A tryptophan, with its broad ring and hydrogen-bonding nitrogen, sits just past a leucine-rich stretch near the start of our target, an OmpA-like domain-containing protein from Pseudomonadota. Against this target we take a 93-residue helical minibinder and try swaps round by round, each time on the best design so far, the current lead. All structures and binding effects described here are computed, not measured.

Target sequence: MRRLPALLCLLFAATQAWGDATEPTADLEGARDPAWLQRYEGSFIVSHEQRGFDAVAFPASVLKRVPGQTDAYNNNVFRADQQREVEGEYARLLYVAPAERSPLEVMRNYLDVVEEGGGQVLWRCRDTDCGGDLNGNDHGGGNQGLIEQLYPQARRKDANFSNGWCASGSTPREQHYALATLPDGSGGERTLGIVTFQIGDRTYCDALHDRTAVLVVAVSPKARERKMVTVTSDDMAKALDADGRIALYGIQFDTNKSSLKPESVETIAQIAKLLQAQPALKLDVVGHTDNVGDAAANLKLSQRRADAVVTSLVEDHGIDEARLAARGEGLDKPIADNATEDGRAKNRRVELVKR

Starting binder: MKLTDEHLEEFEEKIEIFKEIPKEAKEIGKDSANVKEKLDGMDEGYQKFVKNAKEIYEKAKKNPDAFSPEELMAYIHRMQEIALIIMEILEEL

Modelled complex:
């Protein structure tokens, strides 16, 4: 009616306070391609993130609506029934391609590089074949499409009204997606999600209207760094001073066995270091089980396990056996609820108790 | 870019403008059963969205340093998208 056109004009009116996107003339400061990744000629990076280790679930099938779920912006939630989940070195790059280059042409160039590098395309889709909320609307579902799957709102840190903010906007047109793999040259495999799309009409983003954007999310093989630490002799000393005891989970045995597993070596070395630093310290080594199995058998097993620890301290580290005593408590001294696996795991322990 | 009082004033104004658009659309389409059914089907989503937009406005007004213009602009863009869907429904008239 009479009011509706005026209301629409007011809703779509730009304000000077919000700023505007501009034609990109350089990469986003600090952004770089990974050394192995080629870009479409003449494109510029407008958004970038790199992490030394992370995980991605790449869509590998049509996006289907999750019934009854919407996000805080009232977008329908979508999910692919099949996903390729990978971990490793993470990179995400968003580019704006040169003017008048279609999403199809740009996608074909990326796929040529995948094939020339000995890679494989695992799955592809185009526009409505991808699923999501693109149906029946030239402005599309934007953030509900493949962009939202690979660059969800929770990960977005693009500066307000920046070219990255504009290019990642919610109304892609002519969307193409490819899930691909690419050999890394060392026997490993990179996984790439590539989305090309035409940037839709968006307030404050007129400079980028109809430009082709490229979103690349890549995970490369990388060994995870091992950053967890063993409980140290200083930690043990503090706990013994404060509580008179400490539970140690770094001393490990196979089920129903009393032989120390190799994983126990460092924890036993820290016990030895503590005893060497405090010559007057005397300790009971106390074995405990959960409540699974025969009580008498658990008592004997916990005793043998405590004995194995004392033997290692004496024979491998030269600790005076007069400073140590081994005893088993079997299942008699739980510190957590045996009704749950988490509680049983806490009860399967060796304790040091100050004499 | 930090969230300003001008951003907040525009955001509140956009919410109030947006609230009127479904009402006007329903009046325009009231005599078409098909259009009325489609517009009525949007009511639950519309109400949840307006509630969420008002909540973020109040939080941002109370503590603007904890929010960014991007967060509020995303709501404005969603209002615009919903309005375009409503326009498409009304084209059946």
């Amino acid at each position: 009616m009479r009011r509706l056109p005026a209301l629409l004009c007011l809703l779509f009116a730009a304000t000077q306070a919000w700023g505007d996107a501009t034609e990109p003339t350089a990469d986003l400061e600090g952004a770089r391609d990974p050394a192995w990744l080629q870009r479409y000629e003449g494109s510029f990076i407008v958004s970038h993130e790199q992490r030394g280790f992370d995980a991605v679930a790449f869509p590998a099938s049509v996006l289907k609506r999750v019934p009854g779920q919407t996000d805080a912006y009232n977008n329908n939630v979508f999910r692919a029934d099949q996903q390729r989940e990978v971990e490793g070195e993470y990179a995400r790059l968003l580019y704006v391609a040169p003017a008048e280059r279609s999403p199809l042409e740009v996608m074909r160039n990326y796929l040529d590089v995948v094939e020339e590098g000995g890679g494989q395309v695992l799955w592809r889709c185009r526009d409505t074949d991808c699923g999501g909320d693109l149906n029946g609307n030239d402005h599309g579902g934007g953030n509900q499409g493949l962009i939202e799957q690979l660059y969800p709102q929770a990960r977005r840190k693009d500066a307000n009204f920046s070219n990255g903010w504009c290019a990642s906007g919610s109304t892609p047109r002519e969307q193409h997606y490819a899930l691909a793999t690419l050999p890394d040259g060392s026997g490993g495999e990179r996984t790439l999600g590539i989305v090309t799309f035409q940037i839709g009409d968006r307030t404050y983003c007129d400079a980028l209207h109809d430009r082709t954007a490229v979103l690349v999310v890549a995970v490369s093989p990388k060994a995870r760094e091992r950053k967890m630490v063993t409980v140290t002799s200083d930690d043990m000393a503090k706990a013994l001073d404060a509580d008179g005891r400490i539970a140690l989970y770094g001393i490990q045995f196979d089920t129903n066995k009393s032989s120390l597993k190799p994983e126990s070596v460092e924890t036993i070395a820290q016990i030895a270091k503590l005893l060497q630093a405090q010559p007057a310290l005397k300790l009971d080594v106390v074995g405990h089980t959960d409540n699974v199995g025969d009580a008498a058998a658990n008592l004997k097993l916990s005793q043998r396990r405590a004995d194995a620890v004392v033997t290692s301290l004496v024979e491998d580290h030269g600790i005076d056996e007069a400073r140590l005593a081994a005893r088993g408590e079997g299942l008699d001294k739980p510190i957590a609820d045996n009704a749950t696996e988490d509680g049983r795991a806490k009860n399967r322990r060796v304790e040091l108790v100050k004499r | 870019m930090k969230l300003t009082d001008e951003h907040l004033e525009e955001f509140e104004e956009k919410i109030e403008i947006f609230k009127e658009i479904p009402k006007e659309a329903k009046e325009i389409g009231k005599d078409s059963a098909n259009v009325k059914e489609k517009l009525d089907g949007m009511d639950e989503g519309y109400q949840k969205f307006v509630k969420n937009a008002k909540e973020i406005y109040e939080k941002a007004k109370k503590n603007p340093d904890a929010f960014s213009p991007e967060e509020l602009m995303a709501y404005i863009h969603r209002m615009q998208e919903i309005a375009l869907i409503i326009m498409e429904i009304l084209e059946e008239l």

Round 1 swaps Met42 to Glu in the binder's second helix and Ala74 to Thr in its third. The predicted effect on affinity is strongly beneficial. The starting design cannot be placed reliably on the target, but the variant can, with Thr74 resting against target Tyr73. Glu42 makes no lasting contact. Threonine plausibly offers the aromatic ring more surface than alanine does, although the paired swaps cannot be credited separately. Both are carried forward.

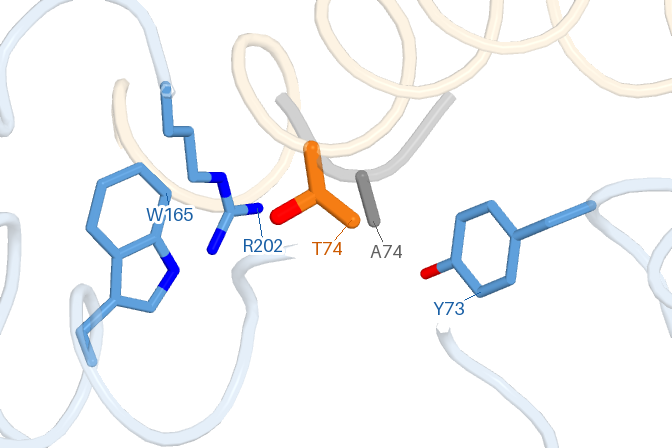
Ala74 to Thr, with the old side chain in gray, the new one in orange, and target Tyr73, Trp165 and Arg202 in blue. Dashes in these pictures mark polar contacts in a single prediction; the description keeps to bonds found in a majority of the models.

Round 2 swaps Phe49 to Thr in the second helix. Set against the current lead, the variant's modelled affinity comes out far behind. Phe49 lies against target Tyr73 and Asn74, whereas threonine finds no stable partner. Binder Arg78 also loses its hydrogen bond to the target Tyr73 backbone, and contacts with target Trp18 and Trp165 drop away. A large ring seems to support this loop in a way that a small polar side chain cannot. Phe49 stays.

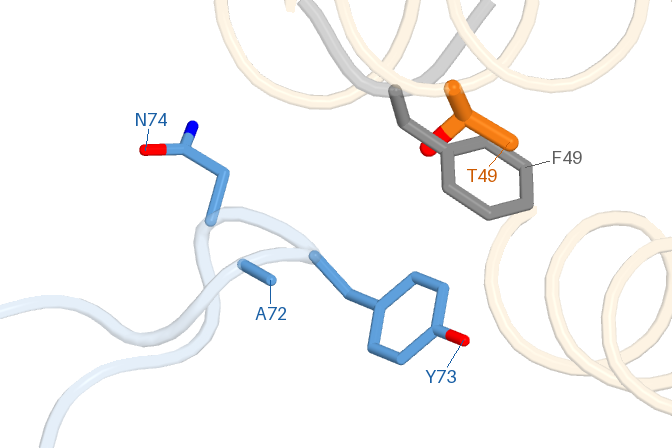
Phe49 to Thr, beside target Ala72, Tyr73 and Asn74.

Round 3 swaps Ile17 to Val in the first helix and Ser68 to Leu in the loop before the third. Predicted affinity increases greatly over the current lead. Valine touches the same target residues as isoleucine: Leu7, Leu10 and Leu11. Ser68 only grazes target Asn160, while Leu68 lies against target Lys157, whose long hydrocarbon stem can suit a nonpolar partner. Binder Glu71 gains a salt bridge to that lysine, and Thr74 a hydrogen bond to target Trp165, although binder Glu70 and His77 give up some contacts. The loop swap looks the likelier cause, but it is not tested alone. Both swaps join the lead.

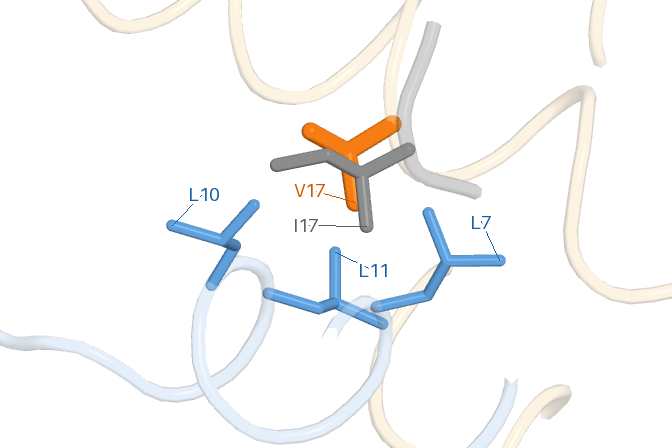
Ile17 to Val, beside target Leu7, Leu10 and Leu11.

Round 4 swaps Glu10 to Arg in the first helix and Arg78 to Asn in the third. The expected effect on affinity is severely detrimental. In the lead, Glu10 hydrogen-bonds to target Thr15 and Trp18, while Arg78 bonds to target Asn75 and the backbone of Tyr73 and Asn74. The variant has no dependable bound arrangement. Reversing the charge at position 10 removes a hydrogen-bond acceptor, and asparagine lacks arginine's reach, so either could be responsible. Neither is kept.

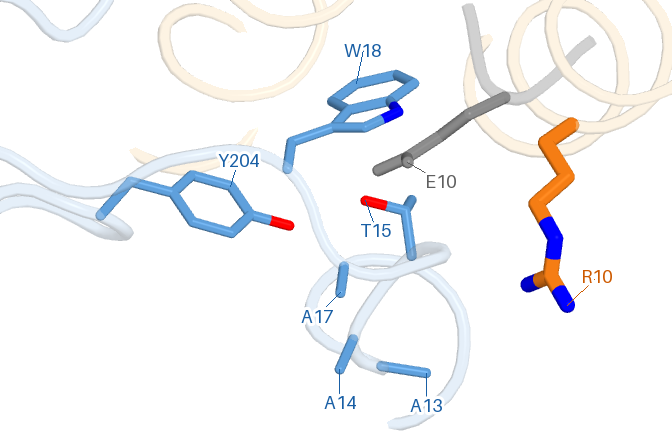
Glu10 to Arg, near target Thr15, Trp18 and Tyr204.

Round 5 swaps Met1 to Phe at the binder's amino terminus and Val17 to Glu. In computed affinity, this variant falls well behind the current lead. Phe1 retains methionine's contact with target Trp18 and adds Gly19 and Phe161. Glu17, however, touches only target Leu10, letting go of Leu7 and Leu11. A charge among leucines probably costs more than the new ring returns, which fits the way both isoleucine and valine sit against that patch. The lead is unchanged.

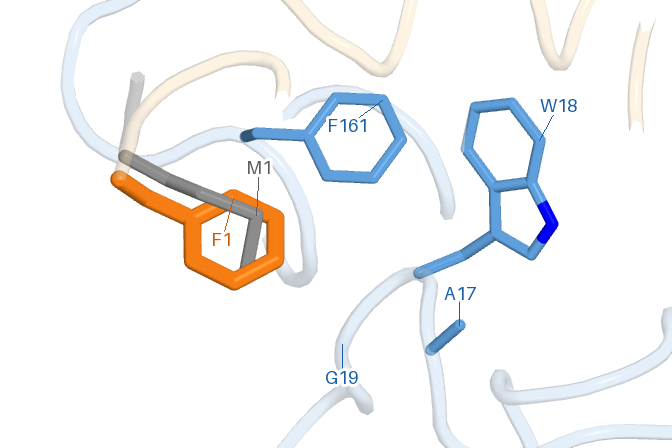
Met1 to Phe, near target Ala17, Trp18, Gly19 and Phe161.

Round 6 swaps Asn52 to Asp in the second helix and Tyr75 to His in the third. With the current lead as reference, predicted affinity decreases sharply. Binder Asn52 normally hydrogen-bonds to the backbone of target Ala72, and binder Tyr75 leans on target Tyr73. After the swaps, the complex can no longer be modelled with confidence. Aspartate cannot donate a hydrogen bond as the amide can, and histidine has a smaller, more polar ring. Either might loosen the hold on this loop, and both are discarded.

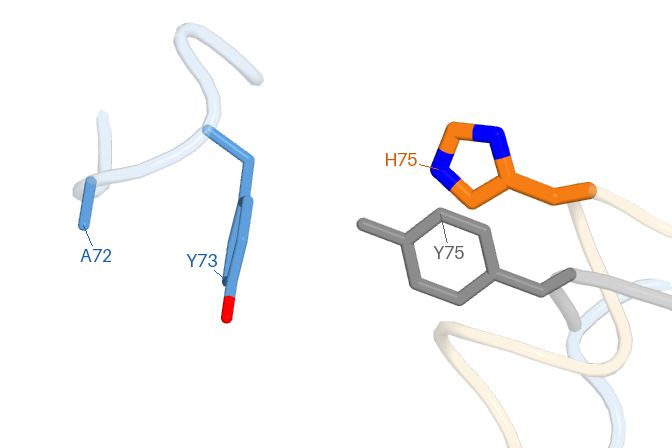
Tyr75 to His, beside target Ala72 and Tyr73.

Round 7 swaps Glu70 to Gln and Glu88 to Leu, both in the third helix. The modelled effect on affinity is strongly detrimental. Glu70 sits against target Phe161 and Trp165, close to the like charge of Asp158. Glutamine removes that repulsion, bonds to the Asp158 backbone and touches target Asn160, but it leaves Phe161, and binder Thr74 loses its bond to Trp165. Position 88 has no steady partner in either form. The lost contacts may outweigh the electrostatic relief, though a cost from Leu88 cannot be excluded. Both glutamates stay.

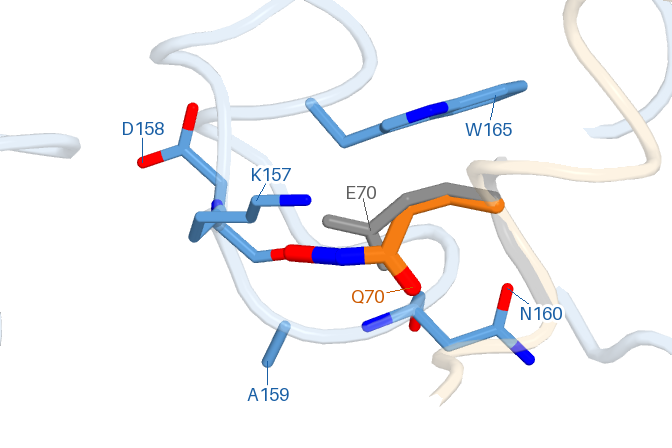
Glu70 to Gln, with the old binder laid onto the new pose, near target Asp158, Asn160 and Trp165.

Round 8 swaps Glu81 to Asp in the third helix. The variant's predicted affinity comes out far behind that of the current lead. Glu81 only brushes target Thr171, whereas aspartate forms a salt bridge with target Arg202. New hydrogen bonds appear elsewhere too, but binder Glu71 loses its bridge to target Lys157, Leu72 its contact with target Trp18, and Thr74 its bond to target Trp165. The shorter acid may gain its partner by shifting the helix away from these others. The swap is dropped.

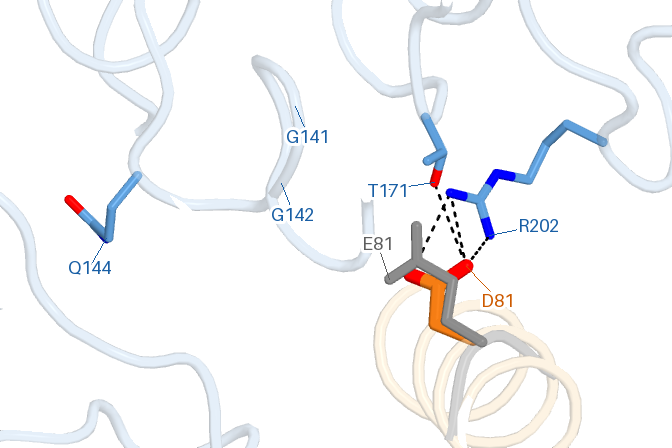
Glu81 to Asp, near target Gly141, Thr171 and Arg202.

Round 9 swaps Leu68 to Glu and Arg78 to Lys. Expected affinity decreases steeply relative to the current lead. Glu68 fails to hold target Lys157, despite their opposite charges. Lys78 keeps a hydrogen bond to target Asn75 but loses those to the neighbouring backbone, suggesting that arginine's flat, forked head matters beyond its charge. Polar contacts from binder Asn52, Glu71 and Thr74 also disappear. The penalty cannot be divided between the swaps, and neither is retained.

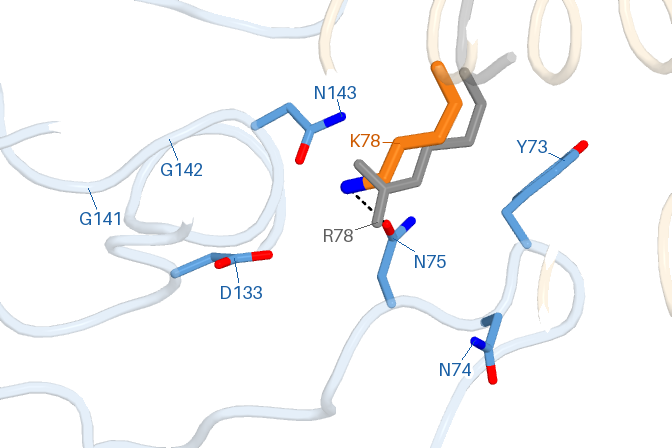
Arg78 to Lys, beside target Tyr73, Asn74 and Asn75.

Round 10 swaps Phe18 to Leu in the first helix and Met73 to Ile in the third. The computed effect on affinity is heavily detrimental. Binder Phe18 reaches target Leu11, which the smaller leucine does not. Ile73 meets the same aromatic cluster as methionine (target Trp18, Phe161, Trp165 and Tyr204), yet binder Leu68 and Glu71 lose their hold on target Lys157, and Thr74 its bond to Trp165. Lost packing at position 18, or a stiffer, branched residue at 73, could be the cause. The lead stands.

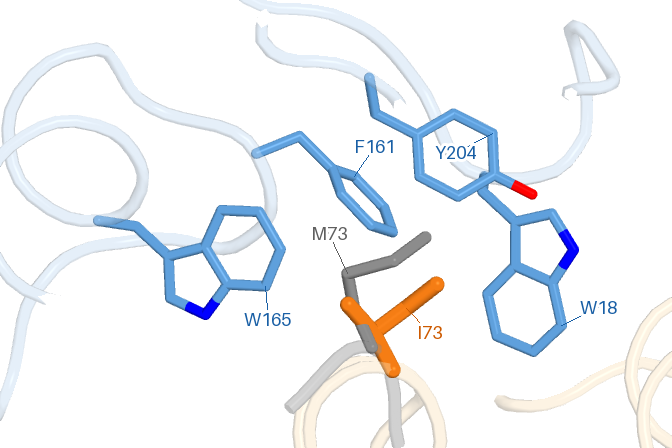
Met73 to Ile, among target Trp18, Phe161, Trp165 and Tyr204.

Round 11 swaps Glu81 to Tyr. Set against the current lead, modelled affinity comes out far behind. In place of glutamate's light touch on target Thr171, tyrosine bonds to the backbone of target Asn135 and Gly136. As with aspartate, the bridge from binder Glu71 to target Lys157 is lost, so a local gain again appears to disturb the fit elsewhere. Glu81 stays.

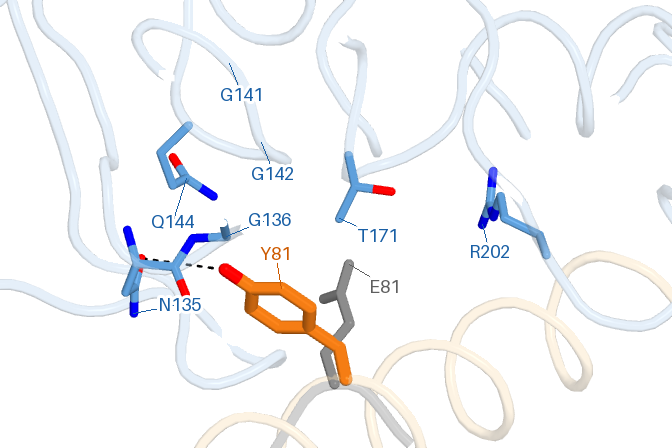
Glu81 to Tyr, near target Asn135, Gly136, Thr171 and Arg202.

Round 12 swaps Asn52 to Ile and Met73 to Ile. Predicted affinity decreases greatly from that of the current lead, and no reliable binding position emerges. The side chain of Ile52 cannot replace asparagine's hydrogen bond to target Ala72, and Ile73 may fit the target's aromatic cluster less well than flexible methionine. Each position has featured in an earlier setback, but neither has been changed alone. Both swaps are set aside.

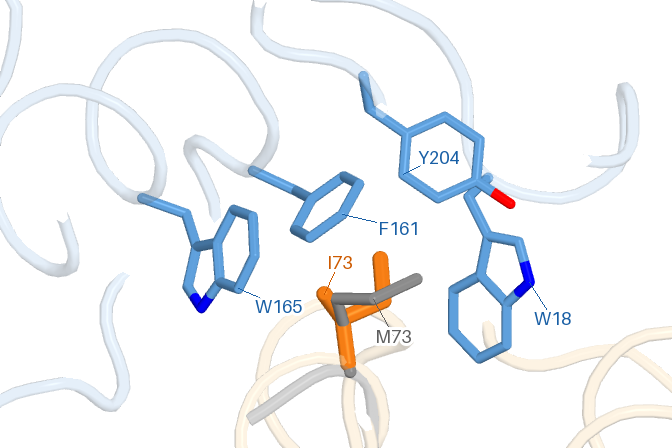
Met73 to Ile, with the variant laid onto the earlier design's pose, among target Trp18, Phe161, Trp165 and Tyr204.

Round 13 swaps Glu10 to Asp. The predicted effect on affinity is beneficial. Aspartate keeps the hydrogen bond and packing with target Trp18 but releases Thr15. Binder Ile85 gains contact with target Asn137, while binder Lys14 loses its bonds to the backbone of target Leu10 and Leu11. These contacts do not clearly explain the gain, though the shorter acid may let the binder settle more comfortably. The swap is kept.

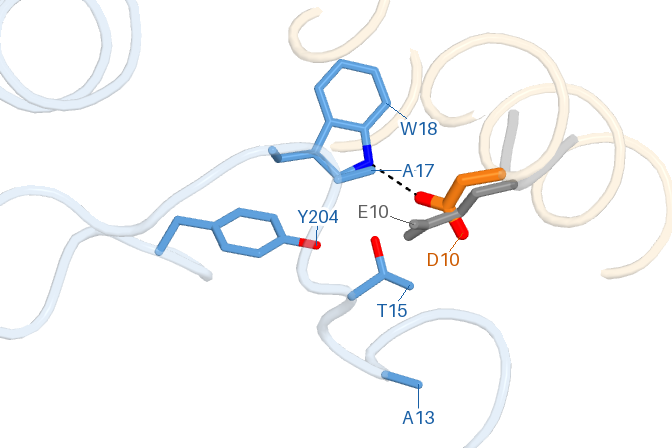
Glu10 to Asp, near target Thr15, Trp18 and Tyr204.

The best design overall carries Glu10 to Asp, Ile17 to Val, Met42 to Glu, Ser68 to Leu and Ala74 to Thr. It has a confidently modelled interface and is predicted to bind far better than the starting design.

Final binder: MKLTDEHLEDFEEKIEVFKEIPKEAKEIGKDSANVKEKLDGEDEGYQKFVKNAKEIYEKAKKNPDAFLPEELMTYIHRMQEIALIIMEILEEL

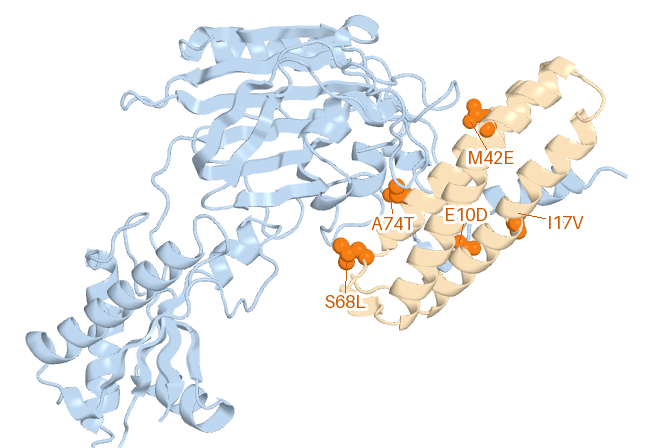
The whole final complex, with the target in pale blue, the binder in pale orange and the side chains that differ from the start as orange spheres.

The predictions favor a binder that covers the target's leucine-rich helix with nonpolar side chains, here Val17, Phe18 and Ile21. Around target Trp18 and Trp165, they favor a short acid at binder position 10, and the best design places methionine at 73 and a small hydrogen-bonding residue at 74. The target's Tyr73 loop appears to want aromatic rings at binder positions 49 and 75, an amide at 52 and arginine at 78, while target Lys157 is met by Leu68 and Glu71. Only the preferences at 10, 49 and 81 rest on single swaps.

The same predictions argue against putting charge among the target's leucines, shrinking the side chains around its Tyr73 loop, or replacing binder Glu81 to win a local bond at the expense of contacts with target Lys157 or Trp165.